The antibody Fv covered a surface of the bacterial ribosomal silencing factor RsfS where strands, loops and helices meet. Aromatic and aliphatic side chains made up much of this site, with a few acidic groups among them.

Target sequence: MKKKISLKAAISKKAMNISLLDLRGFSNFTDYFLIMSGSSDRHTQAIAQEILTKMKEHGYSPIGIEGFNQGHWILLDYGDLVIHIFFEPIRAYYDLEGLWIEVPRIDWQKLYSLKGED

Starting Fv: VH: QVQLQESGPGLVKPSETLSLTCTVSGFLMIYYFWHWVRQAPGKGLEWLGVITVFGGTLYNTPFTSRLTISVDTSKNQFSLKLSSVTAADTAVYYCARQLALVIDHWGQGTLVTVSS VL: EIVLTQSPDFQSVTPKEKVTITCRASQSIMDWLHWYQQKPDQSPKLLIKHATTLVSGIPSRFSGSGSGTDFTLTINSLEAEDAATYYCQQNLRMPFTFGQGTKLEIK

Predicted complex (target, then binder):
């Protein structure tokens, strides 16, 4: 439920390069990372704000928010889902260094479309 | 609350391997980047490298042939091994946590002396 | 590698005075510059993140300014407990680097 709400919100704000990472084989503390990019610090903030708004409408509040004011790397911690919103050049540095390359990805486009259009 | 604690031998002989463990108490390793930083006596801070729980690592260039950082999430630990040490590797070694864009927590540090 | 150069290396200061420490980066790091305080025999403590943002729990006499290549840490009314070494640190690009440090002592 959280994944679908956050994906819909992110897509509505034209988030780029979306990846959904399955952490259930790596951690007992969270199940998923949802990673995406914005084209500017204002764009990342707009994406994050829309996610916060739509999640709150469904009764979900984050347990942690980091980096919102700078907009370079915003982290929204919802417990079993952690959302990362990067200014794209920042992601390229960290992703290029291979820190997350071995984590399994879920086909988020299938997940997004499963229960019809809402 | 988050605490980081370095542990390991305080004295290592030249040419041997320096080995340290950082234990993270009371919190999740998964969101964070985990760093090792050192400080030679009377000198400044030197970044050594970083690891994620996924096993991805990056090392500072002078250390790429000698440094190994590893993680054990079942124990909430990450470790450092530095091979072929010399007196120049004598330092206080800190483990540290990065959340998003900033290192926000440091361990207490442990002095490792390389001496015959 | 991005080199951070602090100035001064050392300063002896009187309580209640304003203290200014500078950090210059060898290339633009935008606002990815953080300030740490390290007291003798202690680990570094984060004071300012992202050049200007005061960390919760840090006294308001501390402030940071700058972006790009030139950054400043200011202590607006020095207290005796502020005697420490101060480091700037960048994490825009790996390897992460620190300035050489600025030691403040009380006269």
């Amino acid at each position: 439920m959280k994944k679908k709400i956050s994906l819909k919100a992110a897509i509505s704000k034209k988030a780029m390069n979306i990846s959904l990472l399955d952490l259930r084989g790596f951690s007992n503390f969270t199940d998923y990372f949802l990673i995406m990019s914005g084209s500017s610090d204002r764009h990342t903030q707009a994406i994050a704000q829309e996610i916060l708004t739509k999640m709150k409408e469904h009764g979900y509040s984050p347990i942690g928010i980091e980096g919102f004011n700078q907009g370079h790397w915003i982290l929204l911690d919802y417990g079993d889902l952690v959302i990362h919103i990067f200014f794209e050049p920042i992601r390229a540095y960290y992703d290029l260094e291979g820190l997350w390359i071995e984590v399994p990805r879920i086909d988020w486009q299938k997940l997004y479309s499963l229960k019809g259009e809402d | 609350q988050v605490q980081l604690q370095e542990s390991g031998p305080g004295l290592v002989k030249p040419s041997e391997t320096l080995s340290l463990t950082c234990t993270v108490s009371g919190f999740l390793m998964i969101y964070y980047f985990w760093h090792w930083v050192r400080q030679a006596p009377g000198k400044g801070l030197e970044w050594l490298g970083v690891i994620t729980v996924f096993g991805g690592t990056l090392y500072n260039t002078p250390f790429t042939s000698r440094l190994t950082i590893s993680v054990d999430t079942s124990k909430n630990q990450f470790s450092l091994k530095l091979s072929s040490v010399t007196a120049a590797d004598t330092a206080v070694y800190y483990c540290a946590r990065q959340l998003a864009l900033v290192i926000d927590h440091w361990g207490q540090g442990t002095l490792v002396t390389v001496s015959s | 590698e991005i080199v951070l150069t602090q100035s001064p290396d050392f300063q002896s200061v009187t309580p209640k005075e304003k203290v200014t420490i500078t950090c210059r980066a060898s290339q633009s790091i935008m606002d990815w510059l953080h300030w740490y305080q390290q007291k003798p025999d202690q680990s570094p403590k984060l004071l300012i993140k992202h050049a200007t943002t005061l960390v919760s729990g840090i006294p308001s006499r501390f402030s940071g300014s700058g972006s790009g290549t030139d950054f400043t840490l200011t202590i607006n009314s020095l207290e005796a407990e502020d005697a420490a070494t101060y480091y700037c640190q960048q994490n825009l690009r790996m390897p992460f680097t620190f300035g050489q440090g600025t030691k403040l002592e009380i006269k």

None of these antibodies was made or assayed, and every structure and binding effect is a prediction. HC and LC mark the antibody's heavy and light chains, each numbered sequentially. Each variant was built on and compared with the parent, the best design up to that point.

The first substitution, HC F33P, replaced a CDR-H1 ring that lay against target W73, Y94, L99 and W100. The variant's predicted affinity sank below the parent's. No reliable bound structure emerged, but proline both removes the aromatic surface and restricts the backbone, and either could have hurt.

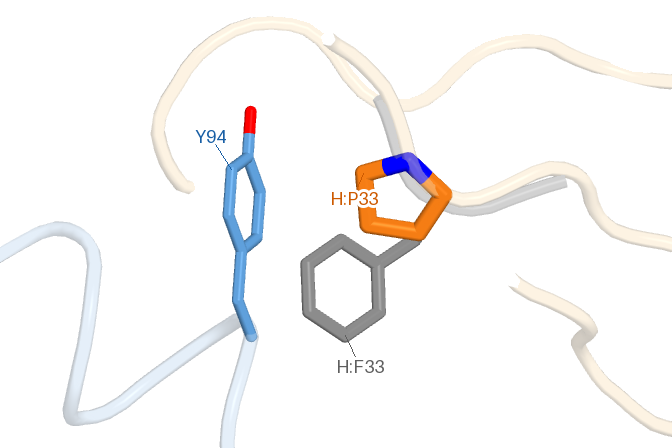
HC F33P near target Y94, with the old binder overlaid on the new pose (old side chain gray, new orange, target residues blue). Each close-up shows one of several predicted models, with close polar atoms joined by dashes; a bond that most other predictions lack is treated as absent in the text.

HC L28S + HC L58I changed a CDR-H1 leucine touching target F29 and a CDR-H2 leucine touching target L99. Binding was expected to be on par with the parent's. Both new side chains kept those partners, suggesting that neither contact required leucine's exact shape.

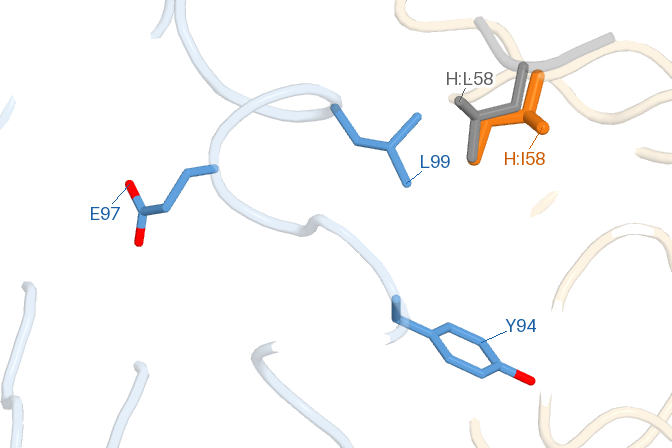
HC L58I with target Y94, E97 and L99.

HC F33D put a carboxylate in place of the ring that met target W73, Y94, L99 and W100. Modelled binding was worse than the parent's. The new contacts were uncertain, though stripping water from a charge among such hydrophobic neighbours would probably be costly.

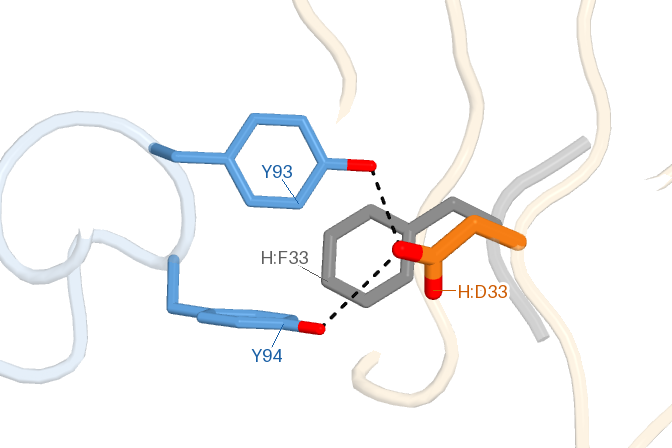
HC F33D near target Y93 and Y94, with the old binder overlaid on the new pose.

HC F54W + LC R93Y enlarged a CDR-H2 ring nestled among target L23, F26, F33, W100 and V103, and replaced a CDR-L3 arginine resting on target Y93. Predicted affinity fell below the parent's. The antibody could not be placed with confidence. Tryptophan may have overfilled the hydrophobic patch, but neither substitution was tried alone.

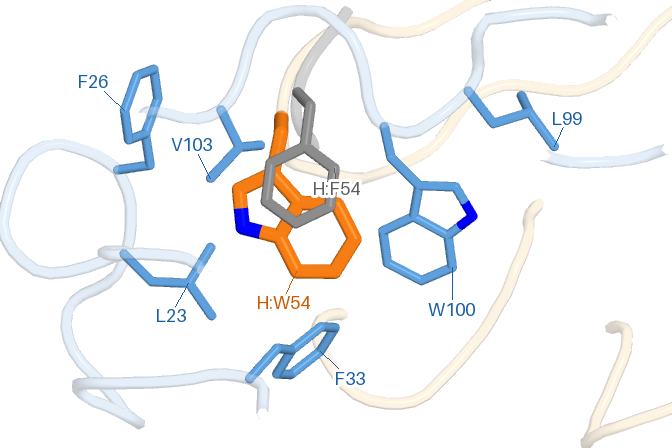
HC F54W among target L23, F26, F33, L99, W100 and V103.

HC L58T exchanged the leucine on target L99 for a smaller, more polar residue. Expected binding matched the parent's. Threonine only grazed target L99, so the leucine's contact had probably contributed little.

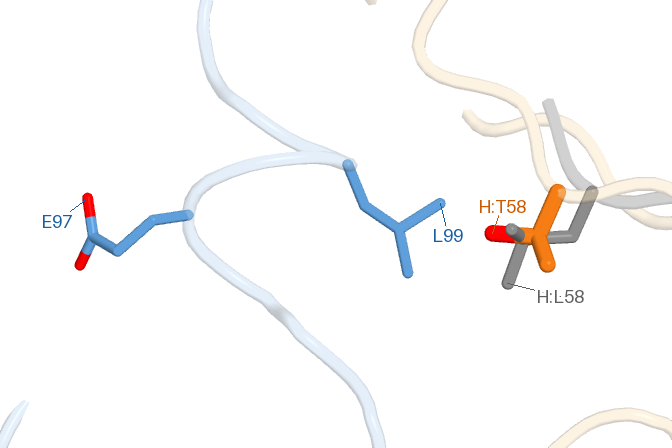
HC L58T beside target E97 and L99.

HC G56Y added a large ring where a CDR-H2 glycine had just brushed target G98 and L99. Computed binding was poorer than the parent's. With no dependable structure to inspect, crowding or strain in the loop remained only a plausible explanation.

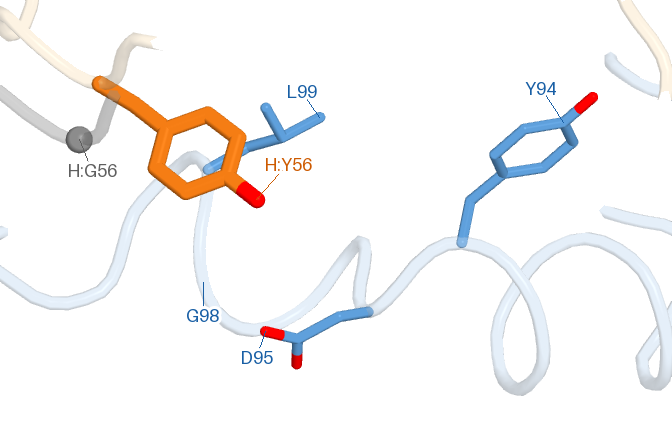
HC G56Y with target Y94, D95, G98 and L99.

HC G56E + LC D31T placed a charge at that glycine and removed one from CDR-L1, where aspartate lightly touched target H72. Predicted affinity dropped far below the parent's. The binding geometry was unresolved, and the loss could not be assigned to either change.

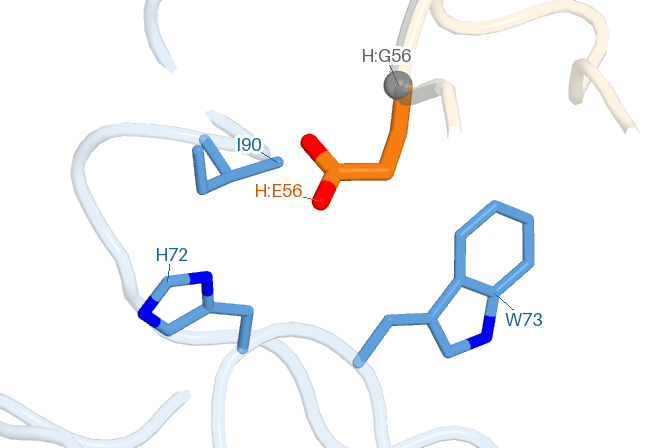
HC G56E with target H72, W73 and I90, the old binder overlaid on the new pose.

HC G56N brought a small, neutral amide to the glycine position beside target G98 and L99. Binding was expected to be about as strong as the parent's. Asparagine skimmed those residues and target W100, while HC T52 lost its hydrogen bond to the target L99 backbone, and HC F54 and HC L58 lost touch with target W100 and L99, respectively. Asparagine can adopt backbone angles typical of glycine, which may explain why it was tolerated where tyrosine was not.

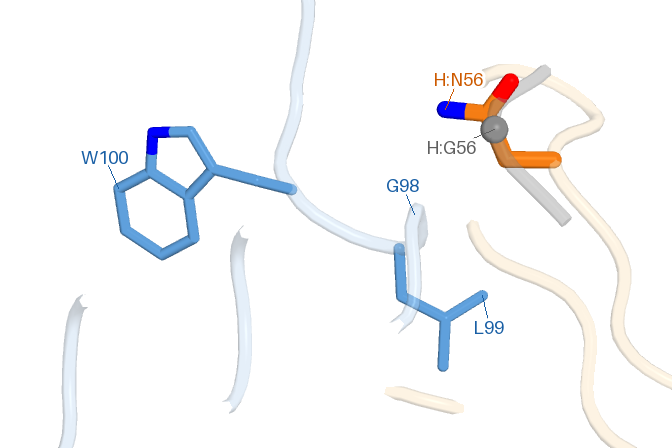
HC G56N beside target G98, L99 and W100.

LC D31H swapped the aspartate at the edge of target H72 for histidine. Modelled binding was worse than the parent's. No trustworthy pose was obtained, and the faint original contact did little to explain the loss.

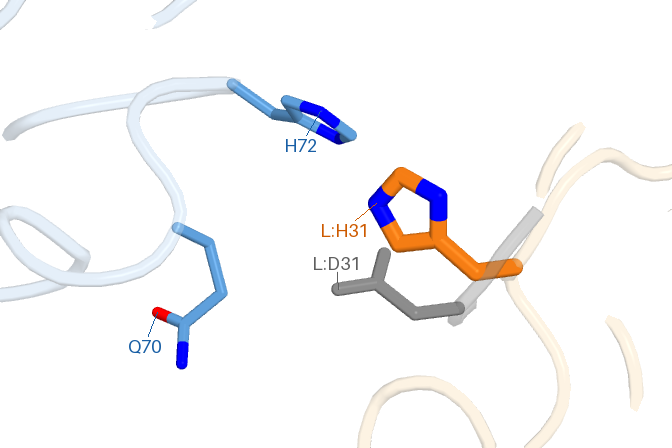
LC D31H near target Q70 and H72.

HC F33L + HC L58K trimmed the ring contacting target W73, Y94, L99 and W100, and replaced the leucine on target L99 with a long, positively charged side chain. Predicted affinity rose far above the parent's, and this variant became the new parent. HC K58 still lay along target L99 and formed a salt bridge with target D95, while HC L33 rested on target Y94. Elsewhere, HC I30 gained target F26, HC Y31 gained target L75, HC L101 traded target H72 for Q70, and HC L28 left target F29. Leucine, without aspartate's charge or proline's rigidity, may have let the loops settle more closely, though this pair alone could not apportion the credit.

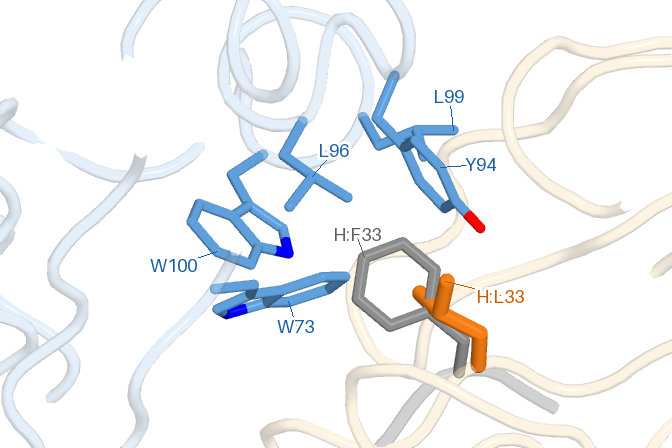
HC F33L with target W73, Y94, L96, L99 and W100.

HC L33F + LC M94F restored the heavy-chain ring and added another in CDR-L3, replacing two residues that touched target Y94. Binding was expected to be weaker than the new parent's. Both rings met target Y94 and L99, and HC F33 also reached target W73, but HC I30 lost target F26 and F33. Extra bulk here may have disturbed the packing further along CDR-H1.

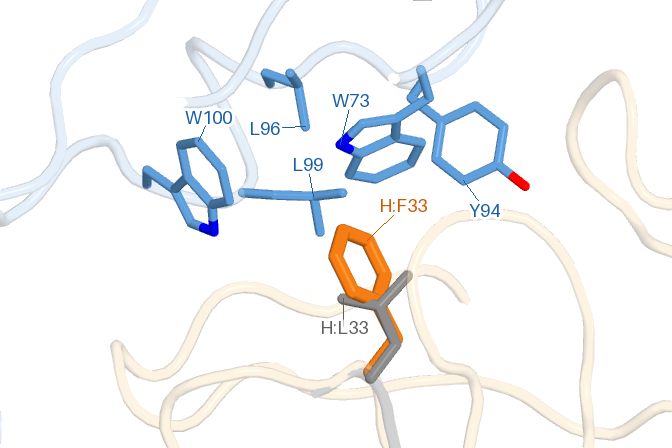
HC L33F with target W73, Y94, L96, L99 and W100.

LC M94F alone replaced the methionine against target Y94. Computed binding was on par with the parent's. Phenylalanine simply kept that contact. This pointed to HC L33F, alone or by crowding the second ring, as the source of the preceding loss.

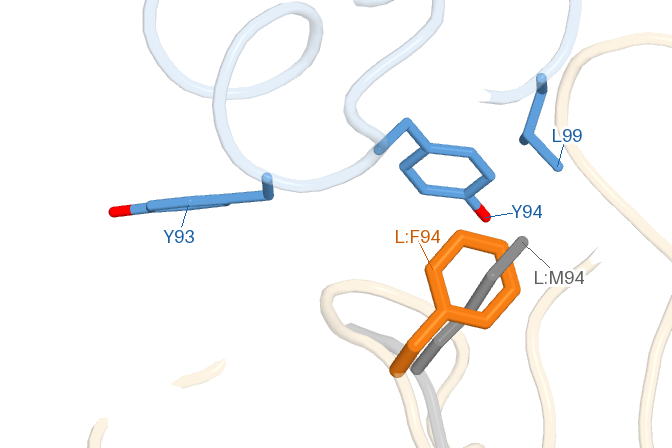
LC M94F beside target Y93, Y94 and L99.

HC Y31L + LC N91S removed a CDR-H1 tyrosine that covered target F33, L75, D77 and V82 and hydrogen-bonded to that aspartate. It also shortened a CDR-L3 residue whose backbone bonded to target Y94. Predicted affinity sank below the parent's. Serine preserved the backbone bond, whereas leucine reached only target V82, and neighbouring HC I30 and HC L33 also lost contacts. Losing the tyrosine's broad fit across the target's strands was therefore the likelier cause.

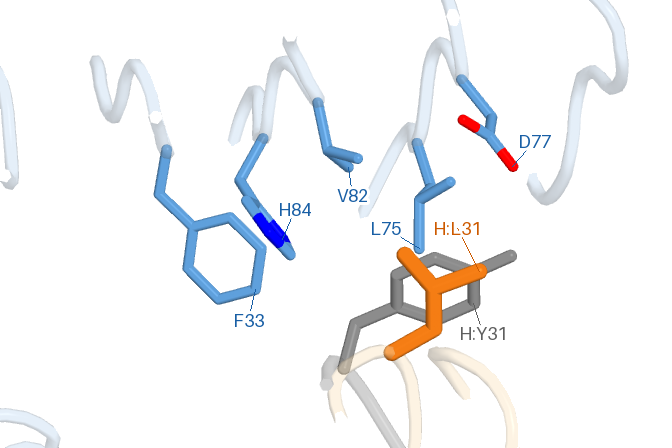
HC Y31L with target F33, L75, D77, V82 and H84.

LC W32L shrank a CDR-L1 tryptophan that contacted target H72, I90 and Y94 and hydrogen-bonded to the histidine. Binding was expected to be stronger than the parent's, and the substitution was carried forward. Leucine touched only target H72, but HC L101 in CDR-H3 now met target H72, I90 and Y94, while both it and LC D31 left target Q70. The smaller residue apparently made room for the heavy chain to take over the surface that tryptophan had occupied.

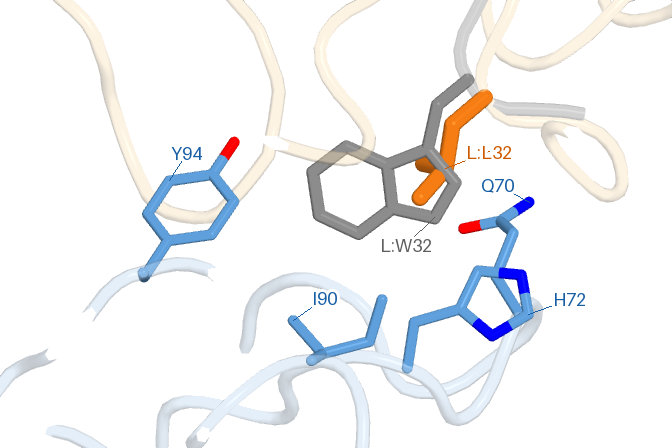
LC W32L with target Q70, H72, I90 and Y94.

HC Y31F + HC L99Y deleted the hydroxyl bonded to target D77 and enlarged a CDR-H3 leucine lying against target E66. Modelled binding was worse than that of the updated parent. Phenylalanine retained target F33, L75 and V82 but lost D77, and HC I30 lost target F26. The new tyrosine added target L75, and LC K49 formed a salt bridge with target E66. The missing hydrogen bond may have outweighed these gains, although a cost from HC L99Y could not be excluded.

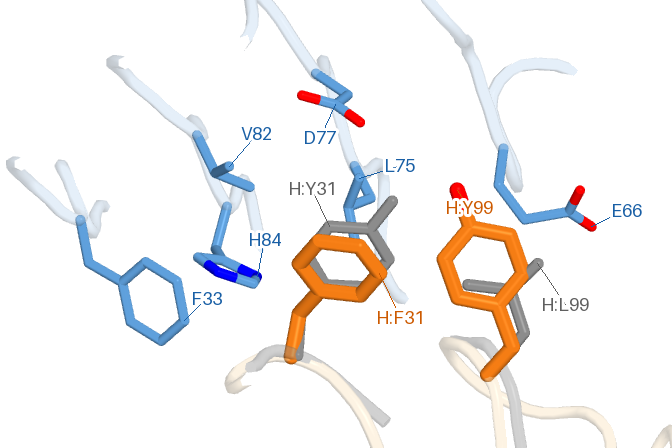
HC Y31F + HC L99Y with target F33, E66, L75, D77, V82 and H84.

HC F27I + HC L101I changed a CDR-H1 ring on target F29 and the leucine spanning target H72, W73, I90 and Y94. Predicted affinity fell below the parent's. HC I27 made no lasting contact, leaving target F29 to HC L28, and HC I101 kept only target H72 and W73. Isoleucine branches closer to the backbone and may have lacked the reach, but HC I30 and HC Y31 also lost contacts, so either substitution could have been responsible.

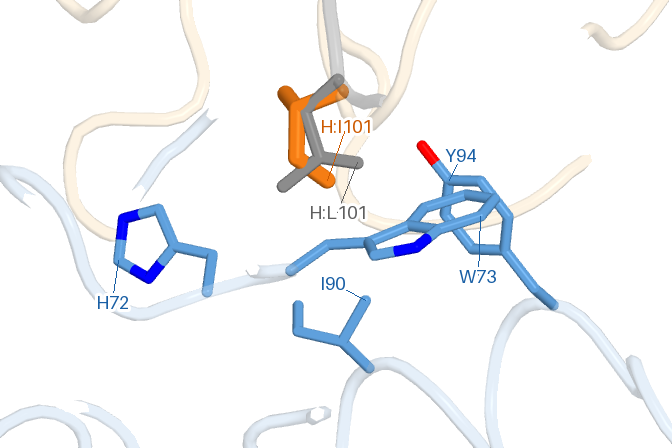
HC L101I with target H72, W73, I90 and Y94.

The best design overall carried HC F33L + HC L58K + LC W32L. It was predicted to bind far better than the starting Fv, with a confidently modelled interface.

Final Fv: VH: QVQLQESGPGLVKPSETLSLTCTVSGFLMIYYLWHWVRQAPGKGLEWLGVITVFGGTKYNTPFTSRLTISVDTSKNQFSLKLSSVTAADTAVYYCARQLALVIDHWGQGTLVTVSS VL: EIVLTQSPDFQSVTPKEKVTITCRASQSIMDLLHWYQQKPDQSPKLLIKHATTLVSGIPSRFSGSGSGTDFTLTINSLEAEDAATYYCQQNLRMPFTFGQGTKLEIK

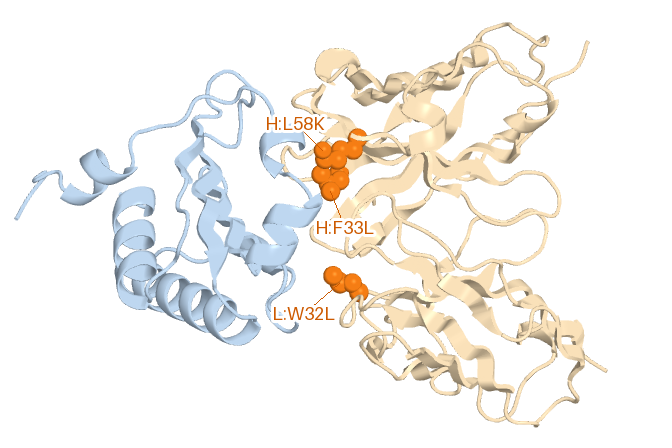
The final complex, with RsfS pale blue, the Fv pale orange and side chains that differ from the start as orange spheres.

Against RsfS, the predictions favored well-fitted hydrophobic side chains alongside polar groups that met the target's aspartates. Tyrosine at HC 31 covered the strands and bonded to target D77, phenylalanine at HC 54 occupied the patch around target F26 and W100, and lysine at HC 58 paired with target D95, although these were only ever introduced or removed alongside other changes. Around target H72, W73 and Y94, the favored arrangement was leucine at HC 33, HC 101 and LC 32, even though the larger rings at HC 33 and LC 32 touched more of the target themselves. The predictions argued against proline or aspartate at HC 33, tyrosine at HC 56 and histidine at LC 31. On the weaker evidence of paired substitutions, they also discouraged glutamate at HC 56, tryptophan at HC 54, isoleucine at HC 101 and giving up the tyrosine at HC 31.